# Side-chain substitutions in a nanobody directed at ribosomal protein bS6

A protein surface that mixes nonpolar and charged side chains poses a chemical problem: a binder must cover the former closely without stripping water from the latter and leaving them unpaired. Here that surface belongs to small ribosomal subunit protein bS6 from an unclassified Candidatus Gracilibacteria, and the binder is a nanobody. All structures and outcomes below are computational predictions, with no experimental test behind them.

Target sequence: MRQYELMMIVDPSLSAEDRTALVSEIETELSNVGAKIVETNHPGERELAYKIRGSLQGYYLLYTLEKESGDFLEAVKTFNIKPSIWRFMFVRTDA

Starting nanobody: DVQLQASGGGSVQAGGSLRLSCVASQNISSAEYMGWYRQVPGSQRERVALILLGLTFYAGSVEGRFTISRDNAKNSIYLQMNNLKPEDSAVYYCRAKFSSSYWGQGTQVTVSS

This is the structural model for those sequences.
């Protein structure tokens, strides 16, 4: 069992309903690639150090994940095509 | 290749404070991700504190007690640890991600009750 973190910045202008839907889609995709969410820490809206998509604000999501084997390639493809996901980063933390 | 040099660990009694330092061998202003992790023997490394794109995040167990900061002029990141508890005893590792991810060698923190 390998441990990872997923850090994301999403569009802060999303309504609460649209953000909830996006979060559900993200978590479904993580499940689809065999990742288990061990911990969720959503810091929420924060000021950015520099503009992203013309905004100085971003909405932060942080996940701690476990995954037995394989990679996140399919999740990466899915996240890359979602316009409300501005940045994301998978980081392996057990090695 | 980037090297991270961690220091500032040591032994302290519960309730005490320590300040950890991590000096990078290159300019850190472009690093999007910098943080501190800790590990006790037999466990996985645990994220303690993180700077991501200028924002700070903390593990729930240390929030309010620990403060991460950076000084780009000194190519350094810091962890101020206050009100230390025995469960904070661990090897503390700094981490930075540029194009690749790098770990420091670790510094031991030991908190006695």
């Amino acid at each position: 069992m390998r441990q990872y973190e997923l850090m994301m910045i999403v569009d802060p202008s999303l309504s609460a309903e649209d953000r909830t839907a996006l979060v559900s889609e993200i978590e479904t995709e993580l499940s689809n690639v065999g990742a288990k969410i061990v911990e969720t820490n959503h810091p929420g809206e924060r000021e950015l150090a520099y503009k992203i998509r013309g905004s100085l604000q971003g909405y932060y999501l942080l996940y701690t994940l476990e995954k037995e084997s394989g990679d996140f390639l399919e999740a990466v493809k899915t996240f890359n095509i979602k316009p409300s996901i501005w940045r994301f980063m998978f980081v392996r933390t057990d090695a | 290749d980037v090297q991270l040099q961690a220091s500032g660990g040591g032994s302290v009694q519960a309730g005490g404070s320590l300040r950890l330092s991590c000096v990078a061998s290159q300019n850190i202003s472009s690093a999007e991700y910098m943080g501190w992790y800790r590990q006790v023997p037999g466990s996985q490394r645990e994220r303690v504190a993180l700077i991501l794109l200028g924002l700070t995040f903390y593990a729930g167990s240390v929030e309010g007690r620990f403060t991460i900061s950076r000084d780009n002029a000194k190519n350094s990141i810091y962890l101020q640890m206050n009100n230390l508890k025995p469960e904070d005893s661990a090897v503390y590792y700094c981490r930075a991600k540029f194009s690749s991810s790098y770990w420091g060698q670790g510094t031991q923190v030991t908190v006695s009750s």

Residues are numbered sequentially along each chain, not by an antibody scheme. Each variant is built on and compared with the incumbent, the best design so far. The first incumbent is the starting nanobody, which has no reliably predicted position on the target.

## Variant 1: p.Leu53Ile

Leu53, in the binder's CDR2 loop, has no assignable contacts and is exchanged for its isomer isoleucine. Predicted binding is weaker. The placement remains uncertain, so contacts offer no explanation.

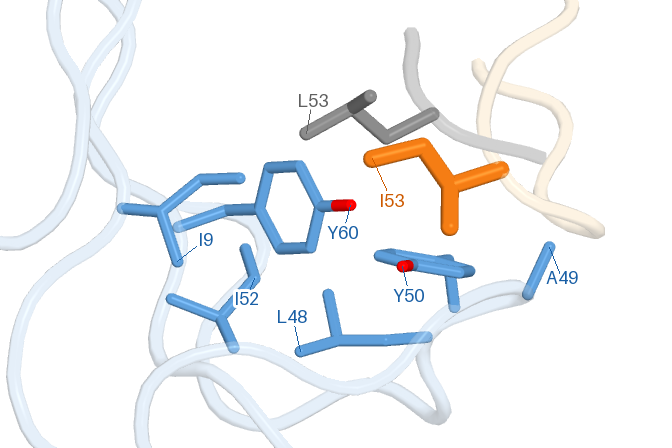
The p.Leu53Ile site near target Leu48, Ala49 and Tyr50, with the old side chain in gray, the new one in orange and target residues in blue. Throughout, dashed lines are the polar contacts of just the one model drawn; the description keeps to bonds found in a majority of the models.

## Variant 2: p.Tyr33Pro

Proline replaces the binder's Tyr33 in CDR1, whose partners are likewise undefined. The substitution is predicted to be deleterious. No dependable complex emerges, although losing an aromatic ring and constraining the backbone could both be costly.

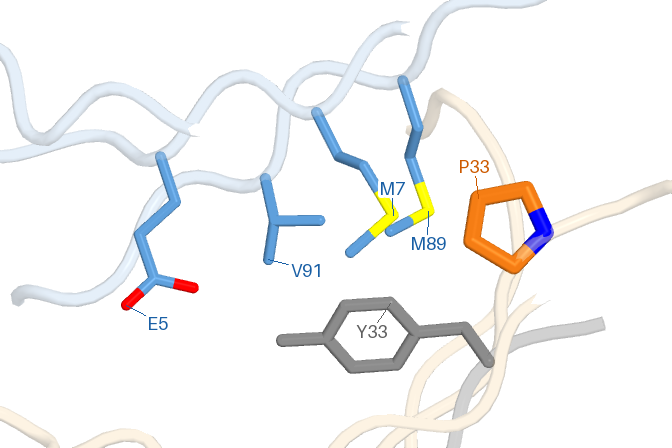
The p.Tyr33Pro site with target Glu5, Met7, Met89 and Val91.

## Variant 3: p.Gly54Leu

Binder Gly54, a CDR2 residue also without known contacts, becomes leucine. This is predicted to diminish binding. The nanobody still lacks a settled position, but the loop may depend on glycine's small size or backbone freedom.

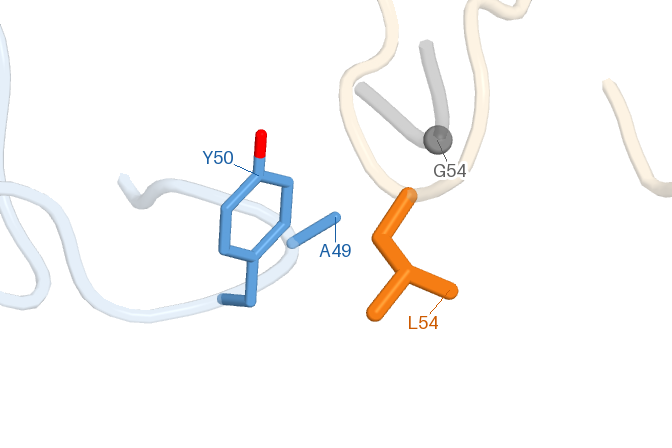
The p.Gly54Leu site with target Ala49 and Tyr50, showing the old binder superimposed on the new pose.

## Variant 4: p.Arg95Leu

In CDR3, the binder's Arg95, with no established partner, gives way to leucine. Predicted binding is stronger, and this variant becomes the incumbent. The complex now has a credible arrangement, with Leu95 against target Val91. A nonpolar side chain probably suits this neighbor better than a charged group that is expensive to bury.

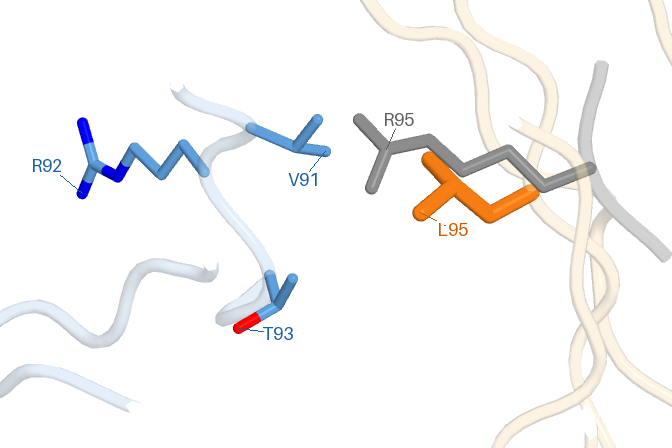
The p.Arg95Leu site with target Val91, Arg92 and Thr93.

## Variant 5: p.Leu53Ala and p.Lys97Leu

Binder Leu53, which rests on target Tyr50, becomes alanine, while Lys97 in CDR3, which lies against target Met89 and Val91, becomes leucine. Together they are predicted to diminish binding. Ala53 still reaches Tyr50, but Leu97 has no persistent contact, and binder Tyr33 loses its hydrogen bond to target Glu5. Reduced coverage of the nonpolar strand may be responsible, though neither substitution can be singled out.

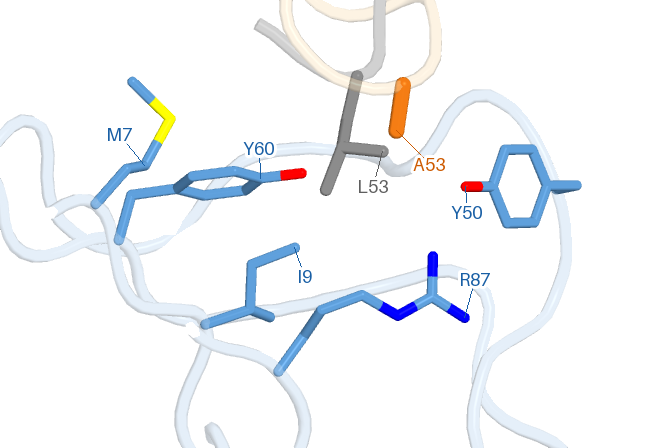
The p.Leu53Ala site with target Met7, Ile9, Tyr50, Tyr60 and Arg87.

## Variant 6: p.Leu52Gly and p.Gly54Ala

Two CDR2 residues change: Leu52, in contact with target Met7 and Tyr60, becomes glycine, and Gly54, which only grazes target Ala49, becomes alanine. The pair is predicted to be deleterious. Ala54 meets target Leu48 and Ala49, but Gly52 holds no steady contact. Binder Tyr33 gains target Met7 while losing its bond to Glu5, and binder Leu53 reaches target Met89. These gains may not repay the removal of a hydrophobic anchor, but the two effects cannot be separated.

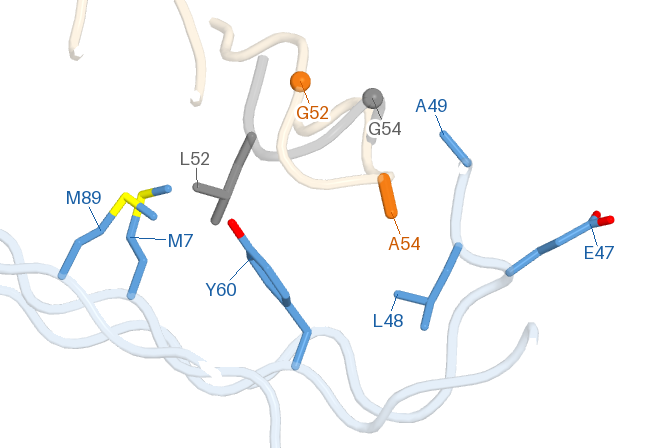
The p.Leu52Gly and p.Gly54Ala sites with target Met7, Leu48, Ala49, Tyr60 and Met89.

## Variant 7: p.Tyr33Arg

The binder's Tyr33 hydrogen-bonds to target Glu5 and lies across Met89 and Val91. With arginine in its place, predicted binding is weaker. Arg33 keeps the nonpolar contacts and forms a salt bridge with Glu5. However, binder Glu32 loses its salt bridge to target Arg87, and binder Tyr37 leaves target Thr93. The new ion pair apparently fails to offset these losses.

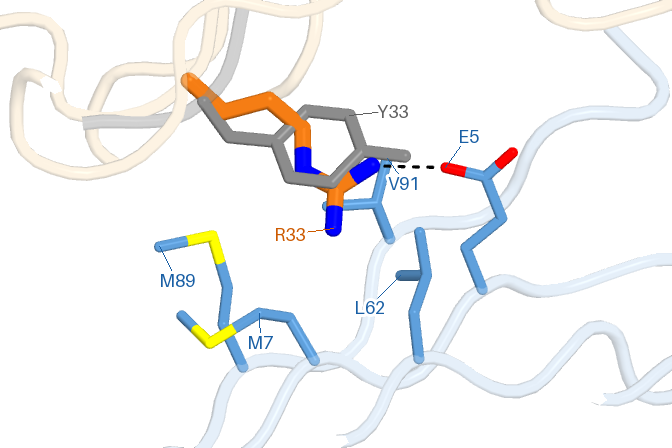
The p.Tyr33Arg site with target Glu5, Met7, Met89 and Val91.

## Variant 8: p.Ser101Gly

Ser101, in the binder's CDR3, just brushes target Val91 and is reduced to glycine. The change is predicted to be roughly neutral, and the incumbent stays. Gly101 has no lasting contact, suggesting that the serine contributes little.

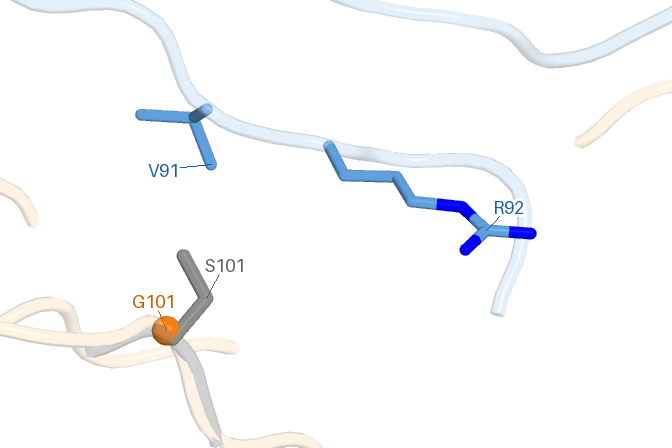
The p.Ser101Gly site with target Val91 and Arg92.

## Variant 9: p.Tyr33Phe

Phenylalanine removes the hydroxyl through which binder Tyr33 bonds to target Glu5, retaining the ring that covers Met89 and Val91. Predicted binding is essentially unchanged, so tyrosine is kept. Phe33 preserves both nonpolar contacts, implying that in this background the ring matters more than the hydrogen bond.

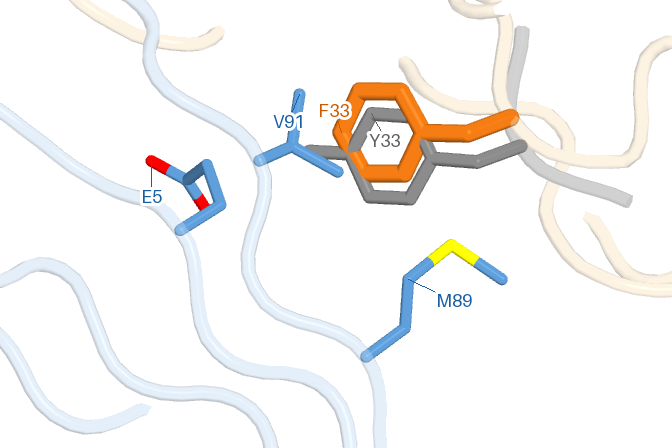
The p.Tyr33Phe site with target Glu5, Met89 and Val91.

## Variant 10: p.Leu53Ala and p.Leu55Val

Both CDR2 leucines are shortened: Leu53, on target Tyr50, to alanine, and Leu55, on target Arg46 and Tyr60, to valine. The combination is predicted to boost binding and is carried forward. Ala53 retains Tyr50, while Val55 adds target Leu48 to the earlier partners. Binder Leu52 gains target Ile9 and a backbone hydrogen bond to Tyr60, and binder Tyr33 trades its bond to target Glu5 for contact with Met7. Smaller side chains may let the loop seat more closely, though this comparison credits only the pair.

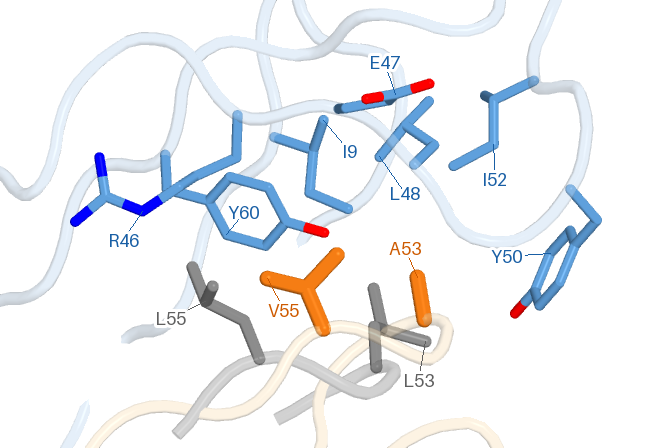
The p.Leu53Ala and p.Leu55Val sites with target Arg46, Leu48, Tyr50 and Tyr60.

## Variant 11: p.Lys97Leu

Binder Lys97, which now touches only target Met89, is again replaced by leucine. The substitution is predicted to be beneficial and joins the incumbent. Leu97 stays on Met89, and a hydrogen bond forms between the backbones of binder Ala53 and target Ala49, although binder Leu52 leaves target Met7. Leucine plausibly complements methionine when the neighboring loop permits it: this design differs from variant 5 only in having Val55.

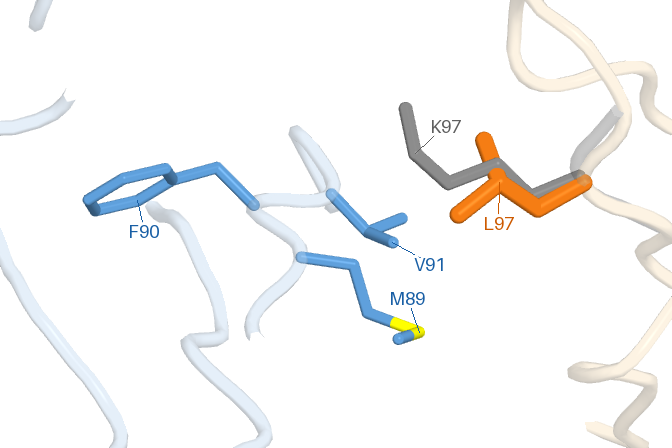
The p.Lys97Leu site with target Met89, Phe90 and Val91.

## Variant 12: p.Gly54Val

Valine replaces binder Gly54, which has only marginal contact with target Ala49. Predicted binding is much weaker. Val54 scarcely reaches target Glu47, and binder Leu52 loses target Ile9, Met89 and its backbone bond to Tyr60. Binder Tyr33 regains its bond to target Glu5 and binder Arg47 meets target Leu62, evidently without compensating. A branched side chain probably distorts the loop, consistent with no replacement of this glycine faring well.

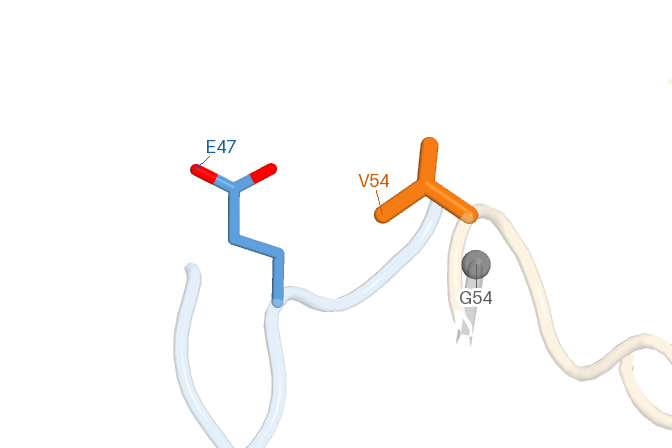
The p.Gly54Val site with target Glu47, showing the old binder superimposed on the new pose.

## Variant 13: p.Leu52Asp

Binder Leu52 contacts target Ile9, Tyr60 and Met89 and makes the backbone bond to Tyr60. Aspartate here is predicted to diminish binding. Asp52 touches target Met7, hydrogen-bonds to Tyr60 and forms a salt bridge with Arg87, while binder Tyr33 recovers its bond to target Glu5. The likely cost is placing a carboxylate in a largely hydrophobic patch and giving up the leucine's packing.

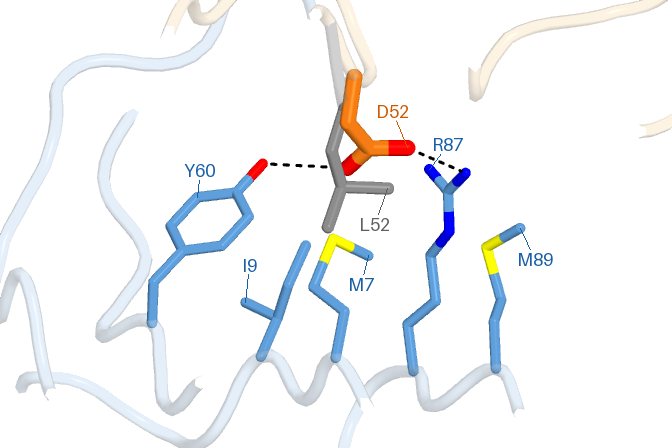
The p.Leu52Asp site with target Met7, Ile9, Tyr60, Arg87 and Met89.

## Variant 14: p.Leu52Val

The same binder leucine, set among target Ile9, Tyr60 and Met89, becomes valine. Predicted binding is stronger, making this the new incumbent. Val52 exchanges Ile9 for Met7 and keeps the other contacts, including the backbone bond. In the binder, Arg47 gains target Leu62 and Phe57 shifts from target Arg46 to Met7, while backbone bonds from Arg45 to target Gln3 and from Ala53 to target Ala49 disappear. A compact hydrophobic residue seems to improve the fit around Met7 enough to outweigh those losses.

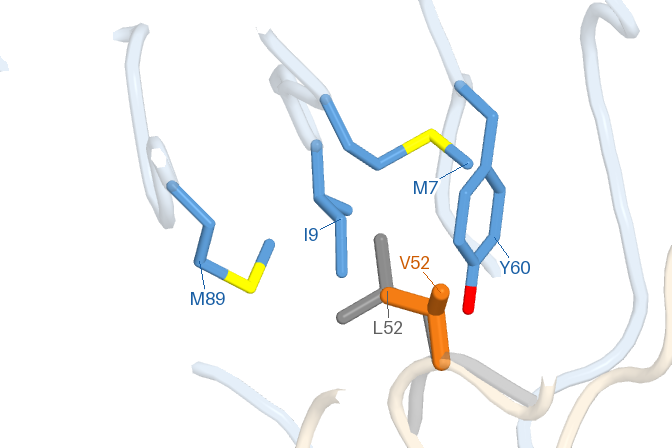
The p.Leu52Val site with target Met7, Ile9, Tyr60 and Met89.

## Variant 15: p.Tyr33Phe

Binder Tyr33 now covers target Met7, Met89 and Val91 without bonding to Glu5, and is again changed to phenylalanine. This time the substitution is predicted to be deleterious. Phe33 keeps the same partners, but binder Glu32 loses its packing against target Arg87. The hydroxyl may help position CDR1 in this background, though the contacts do not fully explain the difference from variant 9.

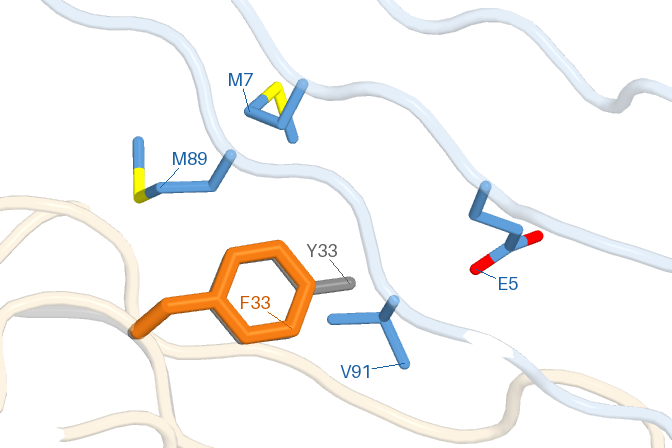
The p.Tyr33Phe site with target Glu5, Met7, Met89 and Val91.

## Variant 16: p.Val55Leu

Binder Val55, which sits against target Arg46, Leu48 and Tyr60, reverts to leucine. The reversion is predicted to diminish binding sharply. Leu55 contacts target Glu47 instead of Arg46, binder Val52 loses its backbone bond to target Tyr60, and binder Glu32 no longer packs against target Tyr50 or Arg87. This single change isolates the value of valine and suggests that the longer side chain displaces both CDR2 and CDR1.

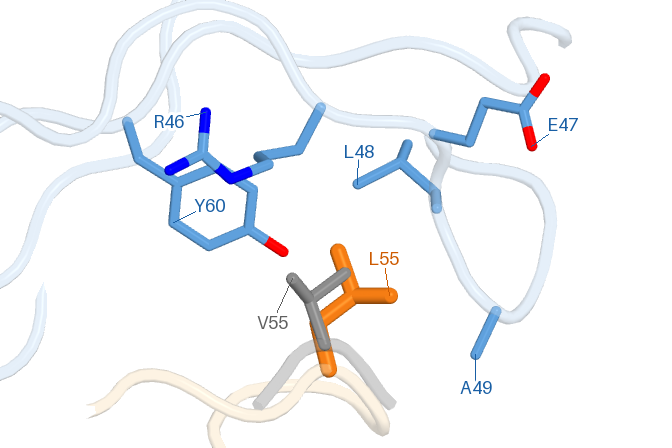
The p.Val55Leu site with target Arg46, Glu47, Leu48 and Tyr60.

## The resulting design

The best design is variant 14, carrying p.Leu52Val, p.Leu53Ala, p.Leu55Val, p.Arg95Leu and p.Lys97Leu. Its predicted binding is far stronger than that of the starting nanobody, and its interface is modelled with confidence.

Final nanobody: DVQLQASGGGSVQAGGSLRLSCVASQNISSAEYMGWYRQVPGSQRERVALIVAGVTFYAGSVEGRFTISRDNAKNSIYLQMNNLKPEDSAVYYCLALFSSSYWGQGTQVTVSS

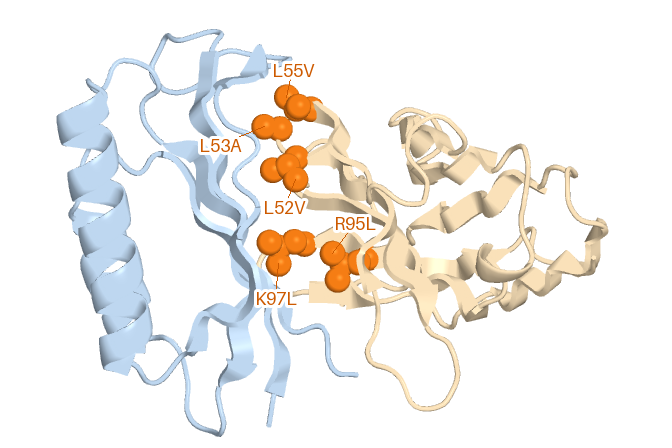
The whole final complex, with the target in pale blue, the binder in pale orange and side chains that differ from the start as orange spheres.

## What the target wants from a binder

The predictions favor hydrophobic coverage of target Met7, Tyr60, Met89 and Val91. On the binder, this means leucine at position 95, leucine at 97 once Val55 is present, and an aromatic ring at 33, preferably tyrosine. CDR2 does best with compact residues: valine at 52 and 55, glycine at 54, and alanine at 53, whose separate contribution is untested. Binder Phe57 adds contact with target Met7, Pro43 and Tyr60.

Polar partners complete the modelled interface, although these positions are never varied. Binder Glu32 pairs with target Arg87 and Tyr50, while the framework residues Tyr37 and Arg47 engage target Glu5, and Gln44 rests on target Gln3.

The predictions disfavor added bulk at binder positions 54 and 55, proline at 33, and charged residues at 33, 52 or 95. Even the salt bridges made by Arg33 and Asp52 bring no predicted benefit, so close nonpolar packing, with the backbone bond to target Tyr60 intact, appears the better guide.